# Fitting a minibinder to a PglD N-terminal domain protein

The site on this PglD N-terminal domain-containing protein from Listeriaceae mixes leucines and alanines with lysines, an arginine and aspartates. A binder must cover the greasy side chains while giving nearby charges suitable partners. Every structure and binding effect here comes from computation, not measurement.

Target sequence: MESLIIIGDGGHSKMVQNIVRESGTYRLTEVWDDKYPEPVARDGILYTSLDEKLQSLTQMDSDVAFFVAIGDNEIRKKIARTLALAGKKFAVIVHPTAFVEATVEIGEGSLVMAGSIVQANTVLGKHVIVNSGATVEHDISVGNFVHFAPGSVVTGGCTVADNVLIGAGSVVVPNISIGANVVVGAGSTLTRNLEEHSRKKTE

Starting binder, a helical protein of 70 residues: DEERLEELLELMERLEEYIEENPDEDFEEIIDDFRYLLGRFAKNEEEQEEFEEIFEEKVERLRERREEEQ

Folding the sequences together gives this model.
Amino acid sequence: MESLIIIGDGGHSKMVQNIVRESGTYRLTEVWDDKYPEPVARDGILYTSLDEKLQSLTQMDSDVAFFVAIGDNEIRKKIARTLALAGKKFAVIVHPTAFVEATVEIGEGSLVMAGSIVQANTVLGKHVIVNSGATVEHDISVGNFVHFAPGSVVTGGCTVADNVLIGAGSVVVPNISIGANVVVGAGSTLTRNLEEHSRKKTE
Amino acid sequence: DEERLEELLELMERLEEYIEENPDEDFEEIIDDFRYLLGRFAKNEEEQEEFEEIFEEKVERLRERREEEQ
């Protein structure tokens, strides 16, 4: 069983850690978070400083997978890129209750949480979060570092570029193109394309 | 130290590979994130100065190559 290091120990990370324990696919060995200035060992897991571990990153065992358990897209992107530049590989974590159709492709570092749905022919990029109860319908192209917040629904044929946040409970109608770095506010209904760096206000 | 320099060169090779594998990602953002990694990699001020000099020369060559390929 491959060893896993999780980055972050906030509320999002605690949910990811539970998925890892329930799935049995990886053995969680370390959690890195700067709230731990000194190492703490608990239940066979080492909790330690992220900043300090980054200083020794190039000297680490190549058989360890990483997962960046941070909900914020910008922070997740920076840490994930730093790890990738240091030659590290990433786990894909899928909750047992998620429904992921056979033709779906999921990039490394991505997370598919409880009760979520990812439908046929959809391609998820790297470090994507399909959060609890979110639905990503068929034939959707999804970039890297996209977050489908809880209960959001993106309907068929959409295109979602890099670093997009689809806010909790929001709905995107079919065949919408969403540019990079867009934020769709929680509870929104998006009925037209959004250009990169746009923000759809909660309405 | 020869071992440290080899480690640096290995990191910079990974930078090139990353850029090639991710052509749609913003070049300057990638460079900034690598600079962050390099700052943590350097163990003292002397190493930091030497590594930054080598790195900045590499960045200029990478930037020139991208301009030529356009």

Each mutant is compared with its parent, the best design so far.

## Around the target's R81 and L85

Q: What does N22S+D33E+R40F do? Binder N22 has no steady contact, D33 forms salt bridges with the target's K78 and R81, and R40 pairs with the target's D51 and rests on Q55.

A: Predicted affinity falls. E33 keeps the R81 bridge but loses K78, while F40 stays on Q55 and hydrogen-bonds to Q59 through its backbone, abandoning D51. Either lost charge pair could contribute.

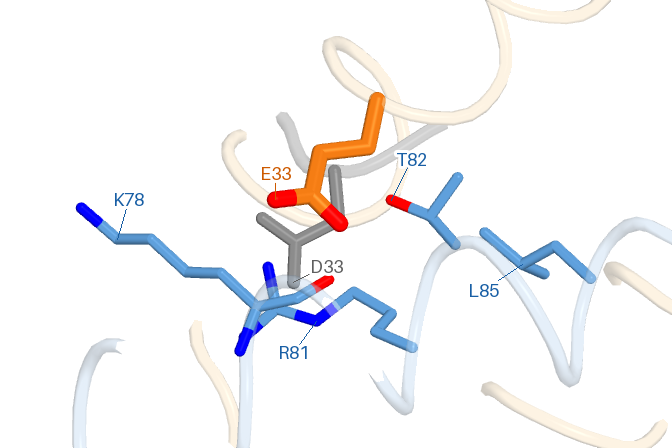
D33E beside the target's K78, R81, T82 and L85, with the old side chain gray, the new one orange and target residues blue. Dashes in these pictures mark polar contacts in a single prediction; a bond that most other predictions lack is treated as absent in the text.

Q: How does L15Q+E29R+Y36L fare? Binder L15 lies against the target's L85, E29 pairs with its R81, and Y36 grazes its D51 and L54.

A: It is a far poorer predicted binder, with no reliable placement on the target. Plausibly, arginine repels R81 and glutamine covers L85 poorly, but neither effect is isolated.

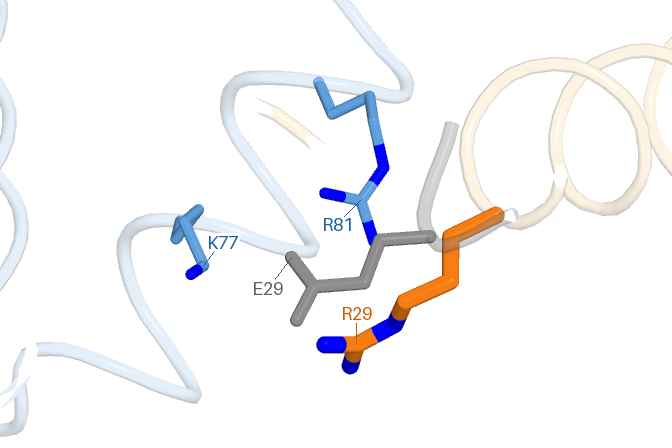
E29R near the target's K77 and R81.

Q: What about F34Q alone, replacing a ring that sits on the target's L85?

A: This is predicted to weaken binding. Q34 still touches L85, but the binder shifts: E7 gains contacts, while R14, Y18 and L37 lose those with the target's G87, R81 and L85, respectively. A polar amide probably supports this hydrophobic cluster less well.

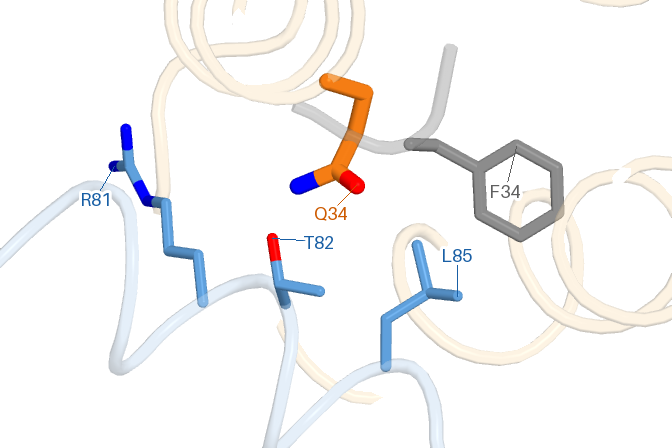
F34Q with the target's R81, T82 and L85.

Q: What follows from Y18F+D33A+K43E? Binder Y18 covers the target's R81, A84 and L85, D33 bridges its K78 and R81, and K43 brushes its Q59.

A: Predicted affinity falls sharply. F18 loses R81, A33 touches R81 without any salt bridge, and E43 has no steady partner. Reduced support for the basic patch is a likely cause.

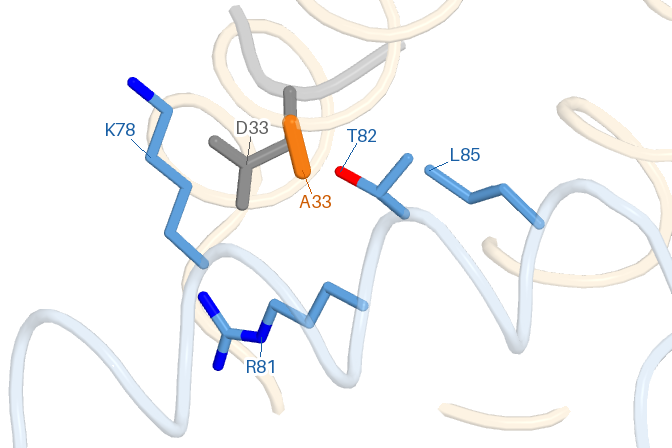
D33A facing the target's K78, R81, T82 and L85.

## From the target's D51 to A86

Q: What happens with R40H, where the binder's arginine pairs with the target's D51 and leans on Q55?

A: Predicted affinity rises greatly, and this mutant becomes the parent. H40 hydrogen-bonds to D51 and packs against D51, L54 and Q55. The compact polar ring seems to combine a partner for the aspartate with a snug fit, whereas phenylalanine's ring cannot supply that hydrogen bond.

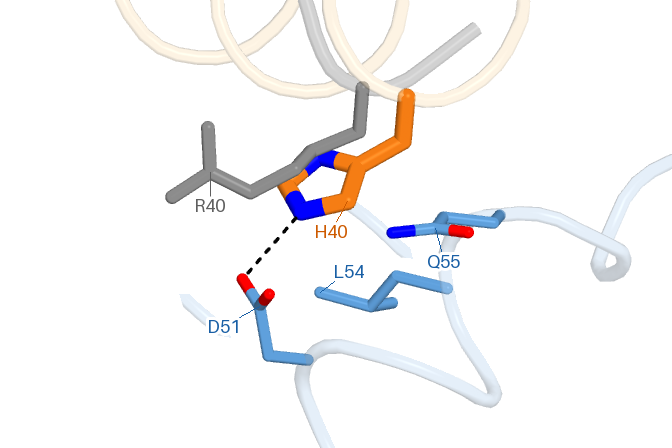
R40H beside the target's D51, L54 and Q55.

Q: With H40 in place, what does R14N+L38M+F41V do? Binder R14 lies along the target's L85, A86 and G87, L38 has no steady contact, and F41 touches the target's T58.

A: The combination is predicted to strengthen binding, and all three mutations are kept. N14 touches L85 and hydrogen-bonds to its backbone, V41 still meets T58, and M38 stays off the interface. The short amide may anchor helix 1, though its contribution is not isolated.

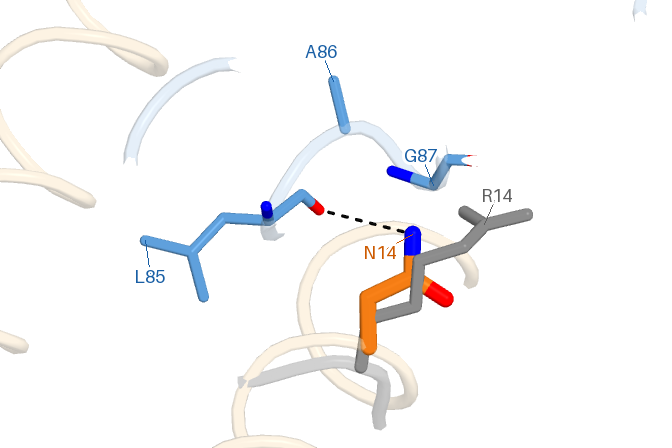
R14N alongside the target's L85, A86 and G87.

Q: How does N14M+L15Y+L37I compare? Binder N14 hydrogen-bonds to the target's L85 backbone, L15 touches that leucine, and L37 spans the target's T82, L85 and A86.

A: It is expected to be a much weaker binder. M14 touches L85 and A86 without the hydrogen bond, Y15 adds one to T82, and I37 retains only T82. The binder shifts, loosening its L11 and Y18 contacts, which suggests that shape matters here as well as hydrophobicity.

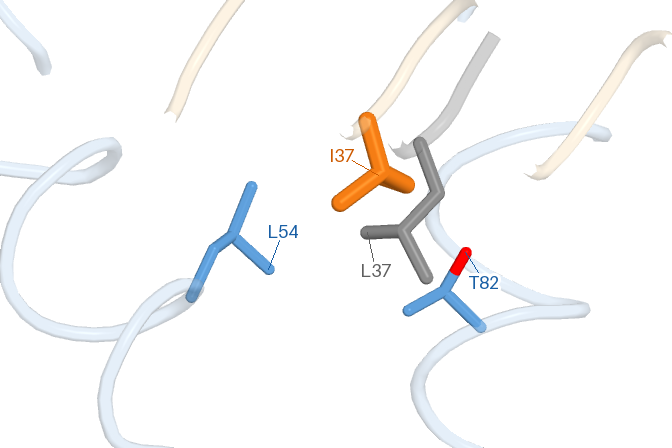
L37I with the target's L54 and T82, the old binder laid onto the new pose.

## The basic patch and its neighbors

Q: What is the effect of E7F+I30V+D33E? Binder E7 skims the target's T58 and Q59, I30 rests on its R81, and D33 bridges its K78 and R81.

A: The set is predicted to be very harmful. F7 meets T58, V30 moves to L85, and E33 gains T82 and L85 but again loses K78. Binder N14 loses its hydrogen bond, E29 its bridge to K77 and Y36 its contact with L54. A new pair between binder E21 and target K126 apparently cannot compensate.

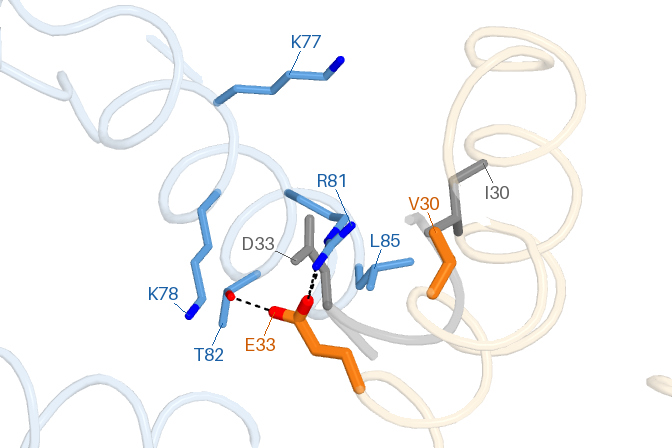
D33E and I30V among the target's K77, K78, R81, T82 and L85.

Q: What comes of N14D+E25R+F34M? Binder N14 and F34 both contact the target's L85, and E25 pairs with its R81.

A: Predicted affinity falls steeply, and the model finds no dependable pose. Aspartate lacks asparagine's hydrogen-bond donor, arginine could repel R81, and methionine gives up the ring. Any of these might contribute.

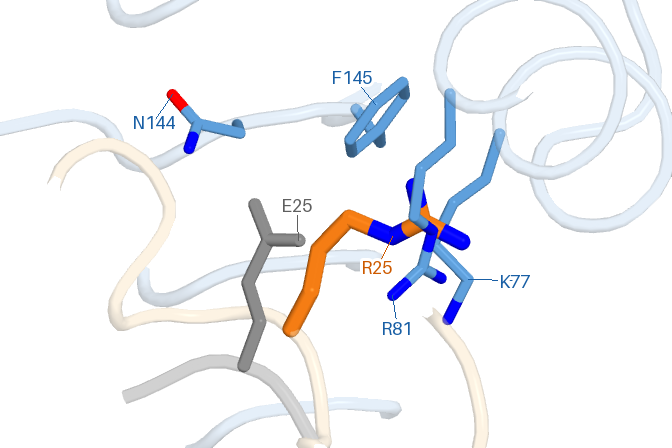
E25R near the target's K77, R81, N144 and F145, the mutant laid onto the parent's pose.

## The target's T58 edge and the binder's N-terminal end

Q: Does L8F+V41F+R61E matter? Of these binder residues, only V41 has a steady partner, the target's T58.

A: It is predicted to be harmless, and the parent stays. F41 touches T58 as valine does, while F8 and E61 remain unengaged. Position 41 seems to accept either hydrophobic side chain.

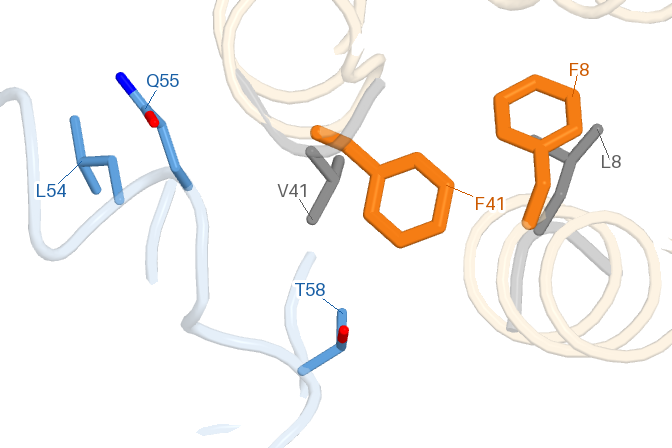
V41F and L8F with the target's L54, Q55 and T58.

Q: And D1S, at a binder terminus with no steady target contact?

A: Predicted affinity is essentially unchanged, so the parent is retained. Serine finds no partner either, which probably explains the indifference.

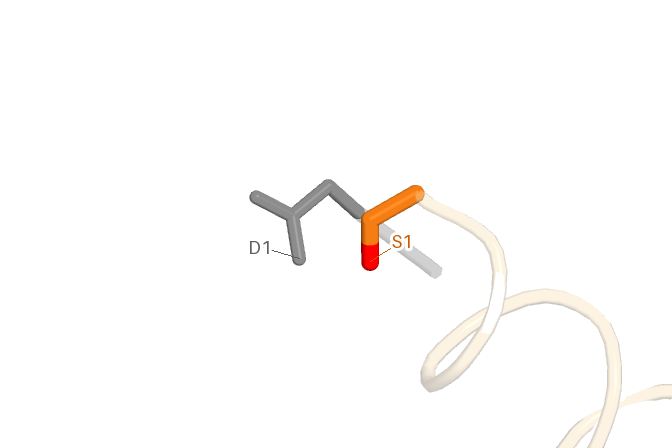
D1S, with no target residue close enough to draw.

Q: What does E7G+L11W+E29S bring? Binder E7 grazes the target's T58 and Q59, L11 sits on T58, and E29 pairs with the target's K77 and R81.

A: This is predicted to weaken binding greatly. G7 has no steady contact, while W11 reaches L57, T58 and A86 and hydrogen-bonds to the A86 backbone. S29 hydrogen-bonds to R81 but forms no salt bridges, and binder E25 approaches the like-charged target D162. Lost charge pairing and glycine's poor helix propensity may outweigh the broader packing.

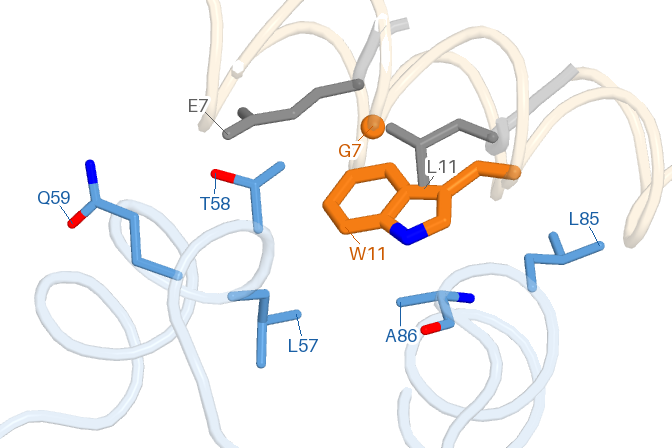
L11W and E7G near the target's L57, T58, Q59, L85 and A86.

Q: How does E7R+I30F+Y36D fare? Binder E7 lightly touches the target's T58 and Q59, I30 meets its R81, and Y36 now covers its L54, K78 and T82.

A: Predicted affinity falls a long way. R7 hydrogen-bonds to the T58 backbone and F30 keeps R81, but D36 scarcely reaches K78. The binder's E29–K77, L37–T82 and H40–D51 contacts with the target also disappear. Removing the broad tyrosine ring may unsettle helix 2.

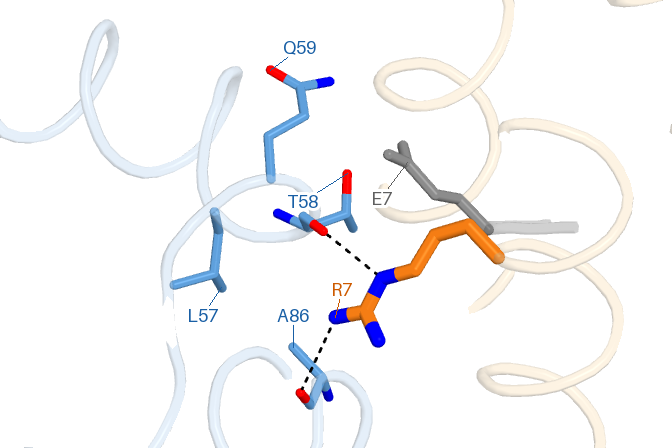
E7R beside the target's L57, T58, Q59 and A86.

## The binder's loops and outer surfaces

Q: What about L9R+D24S+F55L, at binder positions that all lack steady target contacts?

A: The set is predicted to be helpful and becomes the parent. S24 hydrogen-bonds to the target's D162, binder E25 gains the target's F145, and binder E29 adds a backbone hydrogen bond to R81. Replacing an acid with a hydroxyl near D162 may let the loop settle, although R9 and L55 could act indirectly.

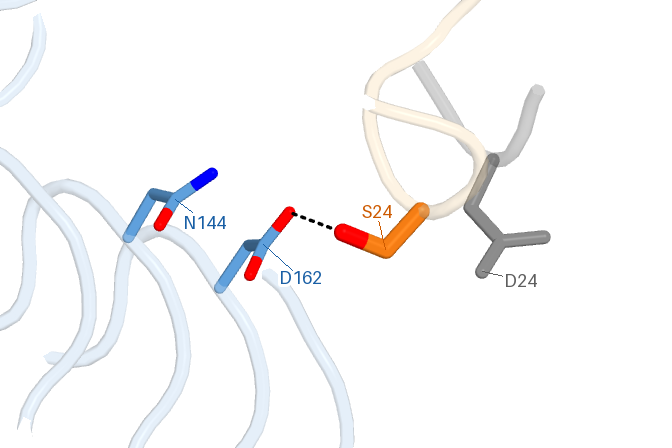
D24S near the target's N144 and D162.

Q: What does R4D+Y36F+N44S do? Binder R4 brushes the target's Q59, Y36 covers its L54, K78 and T82, and N44 has no steady contact.

A: The mutant is a much poorer predicted binder and adopts a different pose. D4 meets the target's T189 and K200, and F36 lands on its V153. The tyrosine hydroxyl may matter, but these contacts do not explain the move.

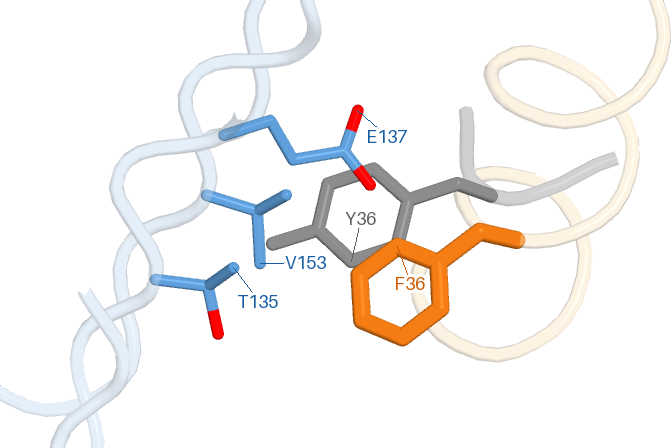
Y36F with the target's T135, E137 and V153, the old binder laid onto the new pose.

Q: What results from E20R+I54L+V59A, where none of the original binder residues steadily touches the target?

A: It is predicted to be neutral, and the parent stays. The replacements also lack steady contacts, so even the charge reversal appears tolerated.

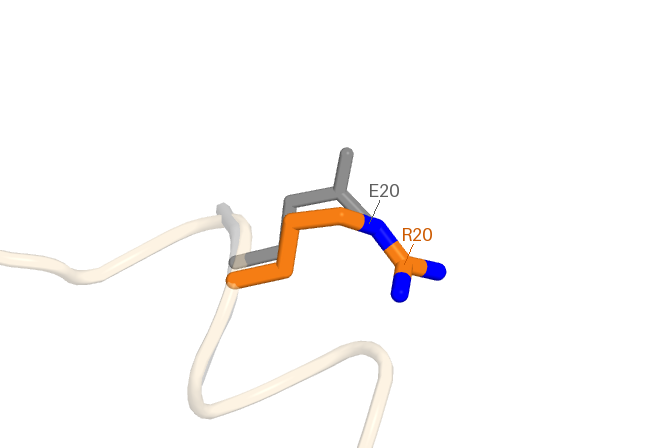
E20R, with no target residue close enough to draw.

## What this target wants

The best design carries L9R+R14N+D24S+L38M+R40H+F41V+F55L. It is expected to be a far stronger binder than the start, and its interface is modelled with confidence.

Final sequence: DEERLEELRELMENLEEYIEENPSEDFEEIIDDFRYLMGHVAKNEEEQEEFEEILEEKVERLRERREEEQ

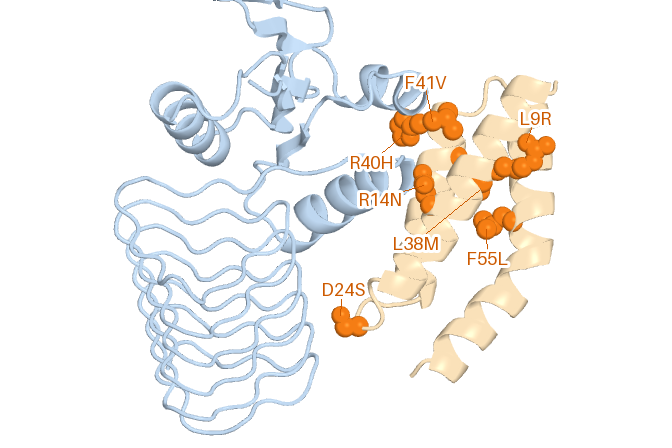
The final complex, with the target pale blue, the binder pale orange and side chains that differ from the start as orange spheres.

The predictions favor acids at binder positions 25, 29 and 33 facing the target's K77, K78 and R81, with aspartate at 33 reaching both K78 and R81. Beside them, binder L15, Y18, F34 and L37 provide hydrophobic cover for the target's L85, I30 rests on R81, and Y36 spans L54, K78 and T82.

At the edges, compact polar side chains are favored. The clearest case is binder H40 against the target's D51. Binder N14 at the target's L85 backbone and S24 at its D162 have support only from combined mutations. The target's T58 is met by binder L11 and either valine or phenylalanine at 41.

The predictions argue against glutamine at 34 and, less directly, against removing or reversing the acids facing the basic patch, lengthening D33, or replacing Y36. Extra contacts in one place seem a poor trade when they cost this network of packing and charge pairs.